# Fitting two helices to a cupin surface

One arginine stands out on this site, a positive charge on a short helix beside a broad patch of leucines, valines and phenylalanines. It belongs to our target, a cupin domain-containing protein from Paenibacillus, which we approach with an 83-residue minibinder. Every structure here is computed, and every verdict on binding is a prediction from the modeled interface.

The target: MNFKLMDLRNHLNELKEVEKNAYYEFLKVSSMSVGLYKLNKGELDKQKPHTEDEVYFIIEGEASFQNGDTITQISKGDVLFVEAHKDHRFFNITEDLTTLVFFSPAEHANK

The starting binder: QSKEELLRQLRQRLEDARAVAEALERSAEEEEEEGEGEGESEAAEAEREEFEEDGEIFQAAFEAYIAIIRRQIREVAREIAQQ

Predicted structure:
Amino acid sequence: MNFKLMDLRNHLNELKEVEKNAYYEFLKVSSMSVGLYKLNKGELDKQKPHTEDEVYFIIEGEASFQNGDTITQISKGDVLFVEAHKDHRFFNITEDLTTLVFFSPAEHANK
Amino acid sequence: QSKEELLRQLRQRLEDARAVAEALERSAEEEEEEGEGEGESEAAEAEREEFEEDGEIFQAAFEAYIAIIRRQIREVAREIAQQ
């Protein structure tokens, strides 16, 4: 598997210049997919439930996170697990949010 | 979906996640062997430090994901053993 840290870093830097939420997928295999998800301070997270389990790793930012009926405060280094089909969203984004998102299996593999 | 099939899928996912983590580690090591020298400017030093920090963050993220997969494998394997 040929991954270069500089390439991932370049994509991360490009996301810093985006003025609205953005998602960049950099890995997709049958077992999983992985991407960078960016939400700017004050943005609305309009994502819909996915058919895959999701893991978020918070690279940067501060926000509230809703997972079903549970609300938590999150910041750099936090790990969040979301079961398939569960409503979830980031809100009250007080510092620009950048996350790694792991879909298990690959996003849209359960179509 | 049978628990045995789920276990096979989880083991494949673990293998794939580990391969990516190892590739990222190799890339970080290769980059560290470049750009060594006295008299490095403040801008170059700051760039190198940011690169190292980003590498550590991506590595930590994949290790966290791997830990979750390993836990899922243990849980499914235990369920199979109880049948």
């Amino acid at each position: 598997m040929n991954f270069k840290l500089m390439d991932l870093r370049n994509h991360l830097n490009e996301l810093k210049e985006v003025e609205k939420n953005a998602y960049y997928e950099f890995l997709k295999v049958s077992s999983m997919s992985v991407g960078l998800y960016k939400l700017n301070k004050g943005e609305l997270d309009k994502q819909k439930p996915h058919t895959e389990d999701e893991v978020y790793f918070i690279i940067e930012g501060e926000a509230s996170f809703q997972n079903g009926d549970t609300i938590t405060q999150i910041s750099k280094g936090d790990v969040l697990f979301v079961e398939a089909h569960k409503d979830h969203r980031f809100f009250n984004i007080t510092e620009d949010l950048t996350t790694l998102v792991f879909f298990s299996p690959a996003e849209h593999a359960n179509k | 979906q049978s628990k045995e099939e789920l276990l096979r899928q989880l083991r494949q996912r673990l293998e794939d996640a580990r391969a990516v983590a190892e590739a990222l580690e190799r890339s970080a090591e290769e980059e560290e062997e470049e750009g060594e020298g006295e008299g490095e400017s403040e801008a170059a030093e700051a760039e190198r430090e940011e690169f190292e920090e980003d590498g550590e963050i991506f590595q930590a993220a994949f290790e966290a994901y791997i830990a979750i997969i390993r836990r899922q494998i243990r849980e499914v394997a235990r369920e199979i053993a109880q049948q």

Each design makes two edits to the best binder so far, the incumbent, so we can seldom separate their effects. Edited residues are always the binder's.

## 1. Ser27Met and Glu50Tyr

Ser27, in helix 1, hydrogen-bonds to the backbone of target Leu5, while Glu50, in helix 2, pairs with that arginine, Arg9. The edits are predicted to be strongly deleterious. Methionine lies against target Phe3 without the bond, and tyrosine hydrogen-bonds to Arg9 but offers no charge. Both losses may matter.

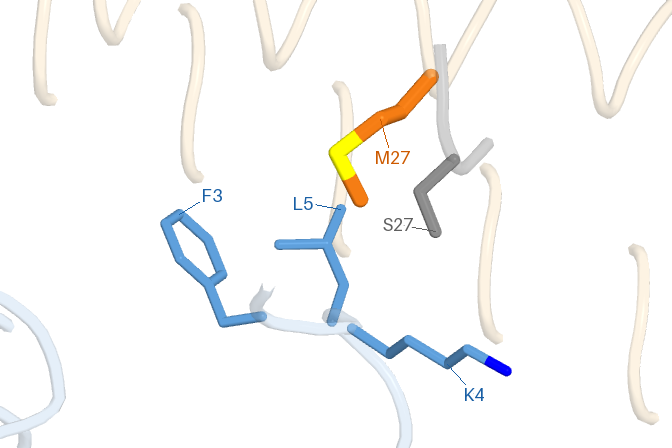
Ser27Met beside target Phe3, Lys4 and Leu5, with the old side chain gray, the new one orange and target residues blue. These views use one predicted model apiece and draw its polar contacts as dashes; the text counts only contacts that most of the models share.

## 2. Glu53Lys and Ala61Tyr

Both sit in helix 2, where Glu53 has no steady partner and Ala61 rests on target Phe57 and Phe102. This design is predicted to be severely deleterious. No reliable pose emerges, perhaps because tyrosine cannot fit where a methyl group sat.

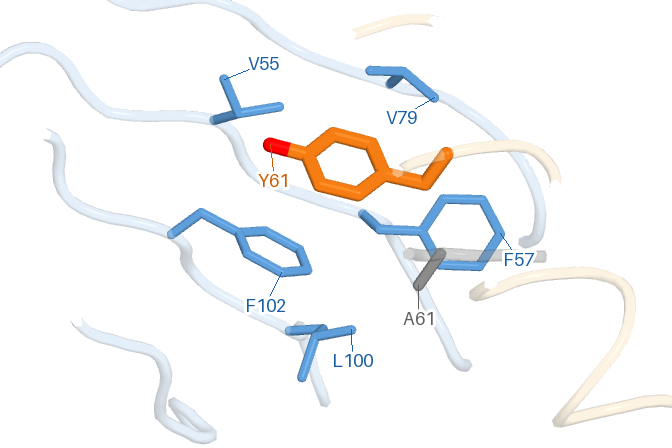
Ala61Tyr with target Phe57, Leu100 and Phe102.

## 3. Val20Ala and Gly35Leu

In helix 1, Val20 touches target Met1, Phe3 and Leu27, and Gly35 makes no lasting contact. The pair is predicted to be beneficial, and becomes the incumbent. Alanine keeps Met1 and Phe3, leucine reaches target Met6, and binder Glu31 now hydrogen-bonds to the backbone of target Leu5 and Met6. Helix 1 may be settling more closely along the target.

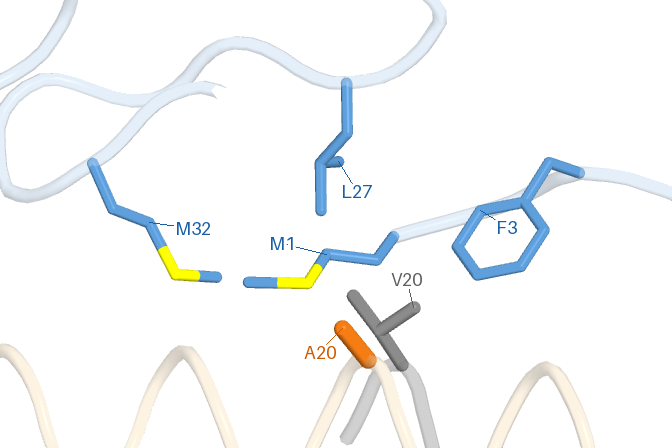
Val20Ala with target Met1, Phe3 and Leu27.

## 4. Leu35Glu and Gln72Ser

Our new Leu35 covers target Met6, and Gln72 grazes target Asp53 and Phe81. We get a deleterious prediction. Glutamate only brushes Met6 and serine has no steady contact. A charge is probably a poor partner for methionine.

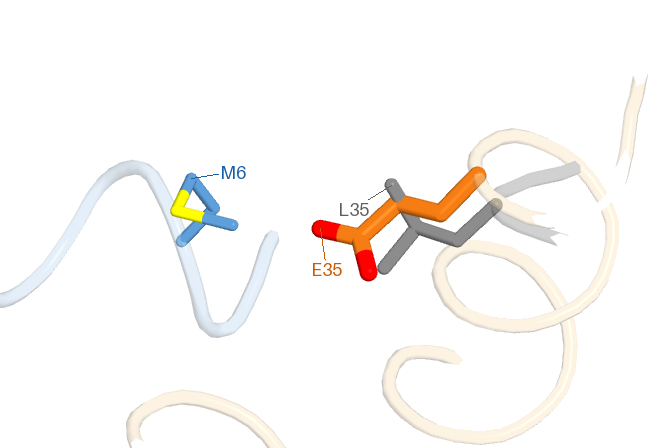
Leu35Glu beside target Met6.

## 5. Asp16Ala and Ile57Tyr

Asp16, in helix 1, hydrogen-bonds to target Ser31, and Ile57, in helix 2, leans on target Ile59. Together the edits are predicted to be highly deleterious. Tyrosine gains backbone bonds to target Ile58 and Gly77, but alanine cannot bond to Ser31, and binder Arg13 lets go of it too. That polar anchor may outweigh the gains.

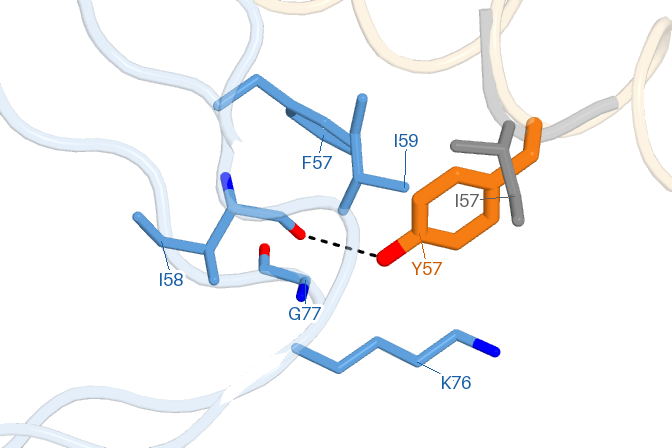
Ile57Tyr among target Phe57, Ile58, Ile59, Lys76 and Gly77.

## 6. Leu24Ala and Glu50Arg

Leu24, in helix 1, spans target Phe3 and Leu5, while Glu50 forms its salt bridge with target Arg9. The predicted effect is deleterious. Alanine reaches only Phe3, and the new arginine finds no partner, plausibly because Arg9 repels it.

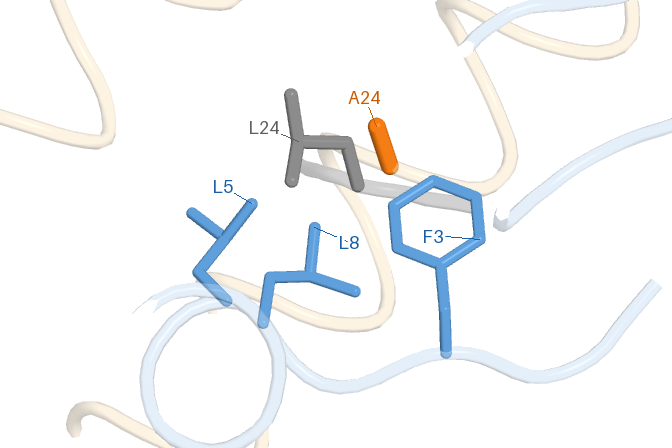
Leu24Ala with target Phe3, Leu5 and Leu8.

## 7. Leu24Tyr and Phe62Ser

Now Leu24 grows instead, and Phe62, which meets target Phe26 and Phe102 from helix 2, shrinks. This is predicted to be strongly deleterious. The pose shifts, tyrosine misses target Leu5, and serine scarcely reaches Phe102. The nonpolar surfaces probably no longer match.

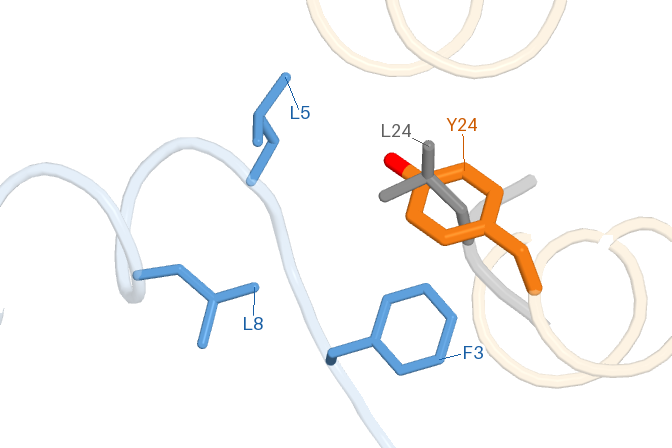
Leu24Tyr near target Phe3, Leu5 and Leu8.

## 8. Phe51Trp and Phe58Leu

In helix 2, Phe51 lies on target Leu5, Met6 and Arg9, and Phe58 nestles among target Leu5, Leu8, Leu12, Leu36 and Leu100. Replacing them is predicted to be deleterious. Tryptophan gives up Met6, and leucine retains only Leu8 and Leu100, suggesting an underfilled pocket.

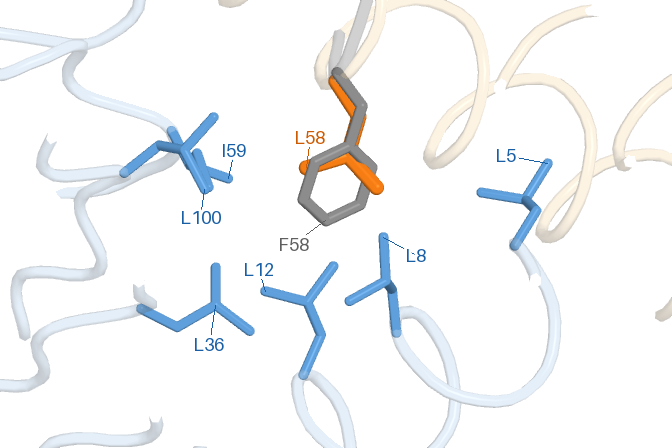
Phe58Leu among target Leu5, Leu8, Leu12, Leu36 and Leu100.

## 9. Glu31Asp and Ala60Gly

Glu31 bonds to the backbone of target Leu5 and Met6, and Ala60, in helix 2, rests on target Phe57. Shortening both is predicted to be deleterious. Aspartate trades the Leu5 bond for a salt bridge with target Lys4, while glycine barely meets Phe57. The missing methyl could cost both packing and helix stability.

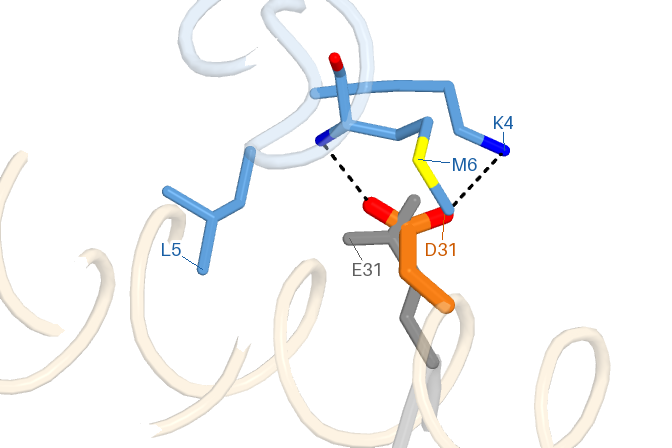
Glu31Asp with target Lys4, Leu5 and Met6.

## 10. Asp54Glu and Ala64Tyr

Along helix 2, Asp54 pairs with target Arg9 and Ala64 touches target Val79. The prediction comes out deleterious. The salt bridge survives and tyrosine adds target Phe57, but binder residues 58, 60 and 61 each lose contact with part of the patch. Extra bulk may be propping the helix away.

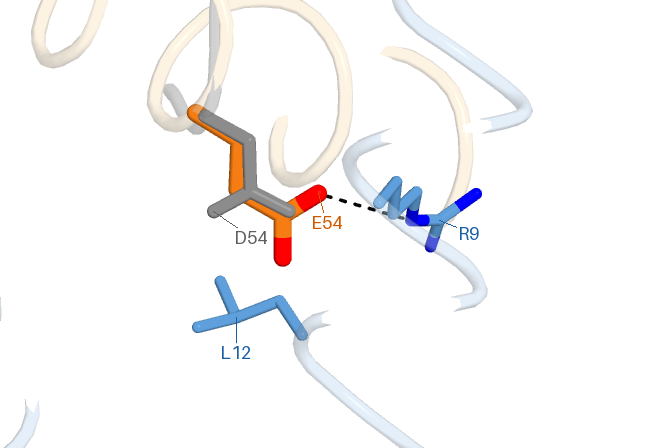
Asp54Glu beside target Arg9 and Leu12.

## 11. Ala28Val and Tyr65Val

Ala28, in helix 1, skims target Leu5. Tyr65, in helix 2, covers target Met32, Val55 and Phe102 and hydrogen-bonds to target Ser104. These edits are predicted to be deleterious. Val28 gains nothing, and Val65 loses Met32 and Ser104, so tyrosine's reach and hydroxyl are probably missed.

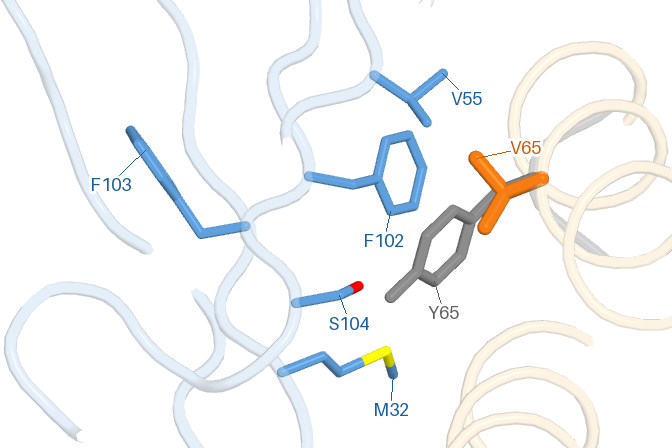
Tyr65Val with target Met32, Val55, Phe102 and Ser104.

## 12. Asp16Asn and Ile68Leu

Asp16 touches target Met1 and Val29 as well as Ser31, and Ile68, in helix 2, sits on target Val55. The swaps are predicted to be severely deleterious. Asparagine keeps its Ser31 bond and leucine adds target Phe81, but binder Arg13 leaves Ser31. Aspartate's charge may help position Arg13, though the contacts hardly explain so large a drop.

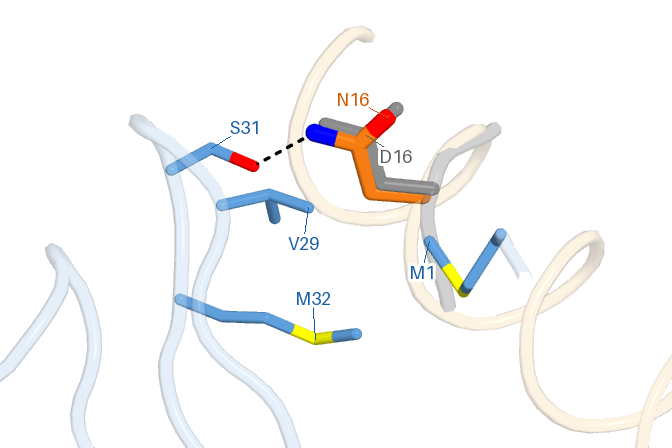
Asp16Asn with target Met1, Val29 and Ser31.

## 13. Glu50Trp and Ile68Trp

Tryptophans replace Glu50, partner of target Arg9, and Ile68, on target Val55. The outcome is predicted to be strongly deleterious. Trp50 lies against Arg9 with no salt bridge, and Trp68 spreads to target Asp53, Phe81 and Ser104. Helix 1 meanwhile sheds contacts, so the large rings may disturb the overall fit.

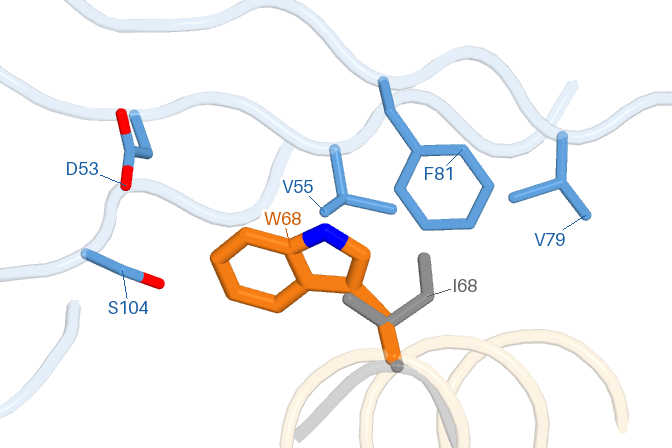
Ile68Trp among target Asp53, Val55, Phe81 and Ser104.

## 14. Phe62Met and Tyr65Leu

Both rings press on target Phe102, with Phe62 also meeting target Phe26 and Tyr65 bonding to target Ser104. Removing them is predicted to be highly deleterious. Each replacement touches only Phe102, which suggests that being hydrophobic is not enough without the breadth of a ring.

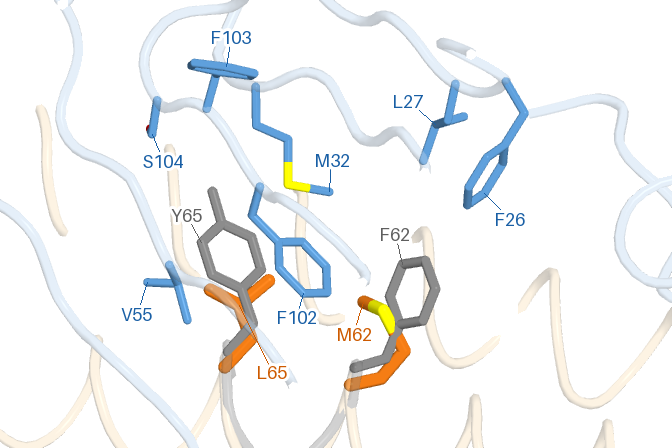
Tyr65Leu and Phe62Met with target Phe26, Met32, Val55, Phe102 and Ser104.

## 15. Ser27Asn and Leu35His

Ser27 bonds to the backbone of target Leu5, and Leu35 lies on target Met6. Here the prediction is deleterious. Asparagine bonds to the backbone of target Phe3 instead, and histidine hardly touches Met6. Serine's short reach may suit this spot better.

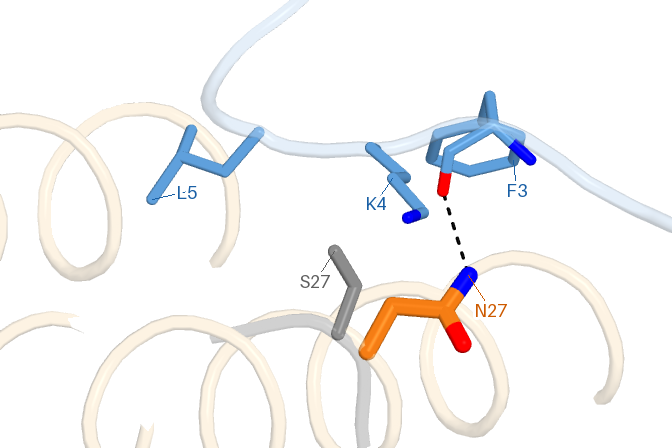
Ser27Asn beside target Phe3, Lys4 and Leu5.

## 16. Asp54Tyr and Tyr65Asp

We exchange the side chains of Asp54, paired with target Arg9, and Tyr65, on the target's hydrophobic strands. The exchange is predicted to be severely deleterious. No trustworthy pose results, plausibly because it removes a salt bridge and puts a charge against a greasy surface.

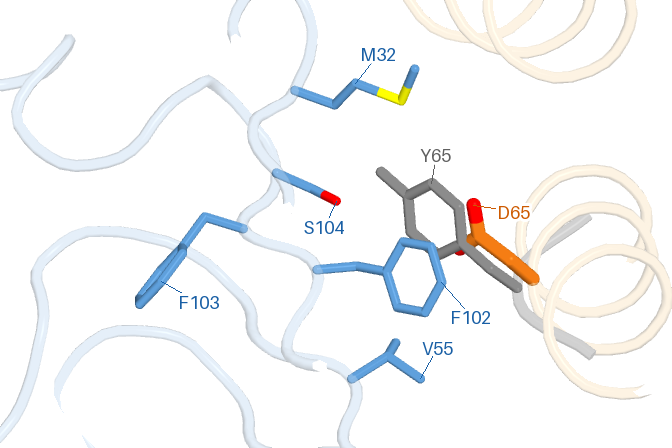
Tyr65Asp, laid onto the incumbent's pose, with target Met32, Val55, Phe102 and Ser104.

## 17. Glu31Ile and Ile57Asn

Glu31 holds the backbone of target Leu5 and Met6, and Ile57 touches target Ile59. This pair is predicted to be about neutral, so the incumbent stays. Isoleucine packs against Leu5 and Met6, asparagine still meets Ile59, and binder Glu53 pairs with target Lys76. These contacts may offset the lost hydrogen bonds.

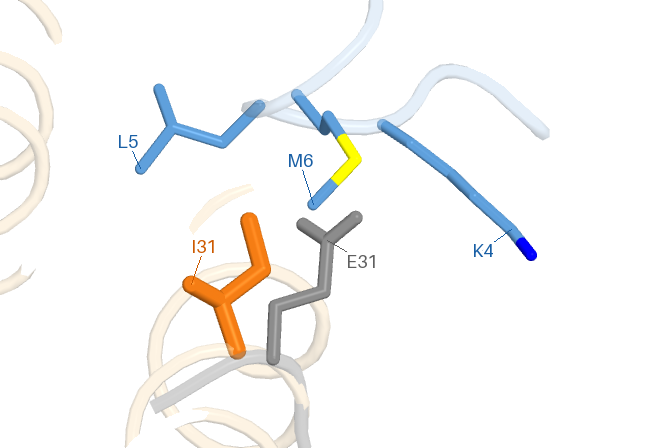
Glu31Ile with target Lys4, Leu5 and Met6.

## 18. Ala28Glu and Phe58Gln

Ala28 just brushes target Leu5, whereas Phe58 fills the target's leucine pocket. A strongly deleterious effect is predicted. The binder finds no dependable pose, most likely because a polar amide suits that pocket poorly, though the new charge near Leu5 may contribute.

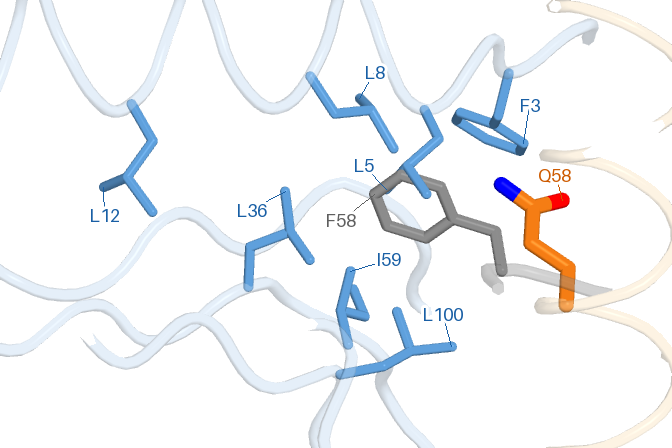
Phe58Gln among target Leu5, Leu8, Leu12, Leu36 and Leu100.

## 19. Gly55Phe and Ala61Gly

In helix 2, Gly55 grazes target Leu5, and Ala61 touches target Phe57, Leu100 and Phe102. The combination is predicted to be beneficial, giving a new incumbent. Phenylalanine packs against Leu5, while glycine only skims its neighbors. Binder Glu30 pairs with target Lys4, Glu31 replaces Glu50 at target Arg9, and Leu35 leaves target Met6. The added ring plausibly helps, although glycine might also let the helix sit closer.

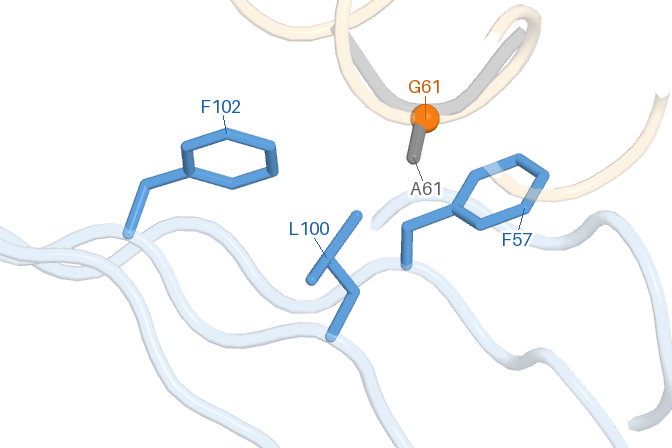
Ala61Gly facing target Phe57, Leu100 and Phe102.

## What this target wants

Design 19 is the best overall. It carries Val20Ala, Gly35Leu, Gly55Phe and Ala61Gly, and is predicted to bind better than the start, with a confidently modeled interface.

Its sequence: QSKEELLRQLRQRLEDARAAAEALERSAEEEEEELEGEGESEAAEAEREEFEEDFEIFQAGFEAYIAIIRRQIREVAREIAQQ

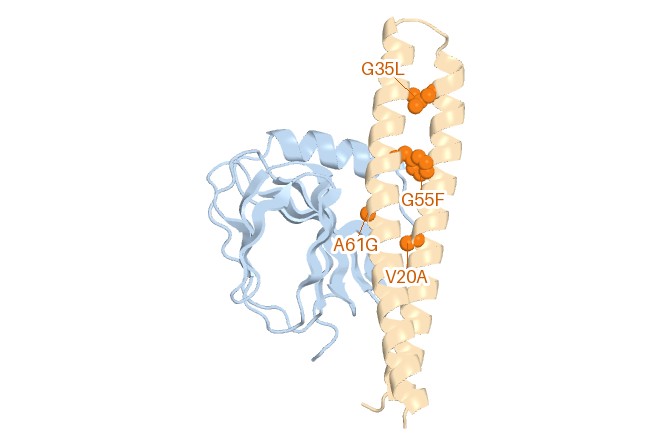
The final complex, with the target pale blue, the binder pale orange and side chains that differ from the start as orange spheres.

The predictions favor an aromatic core on binder helix 2: Phe58 in the leucine pocket, Phe62 and Tyr65 over target Phe102, and Phe51 and Phe55 against target Leu5, which Leu24 also meets from helix 1. Binder positions 20, 60, 61 and 64 do best with small residues, and 68 with isoleucine.

Around that core, they favor well-placed polar groups. Binder Arg13 and Asp16 hold target Ser31, Ser27 holds the backbone of target Leu5, and Tyr65 reaches target Ser104. Target Arg9 appears to want acidic partners, Asp54 together with a glutamate at 50 or 31.

Since edits came in pairs, these preferences remain inferences. The predictions argue against shrinking the core rings or making them polar, against crowding positions 61, 64 and 68, and against a positive charge facing Arg9.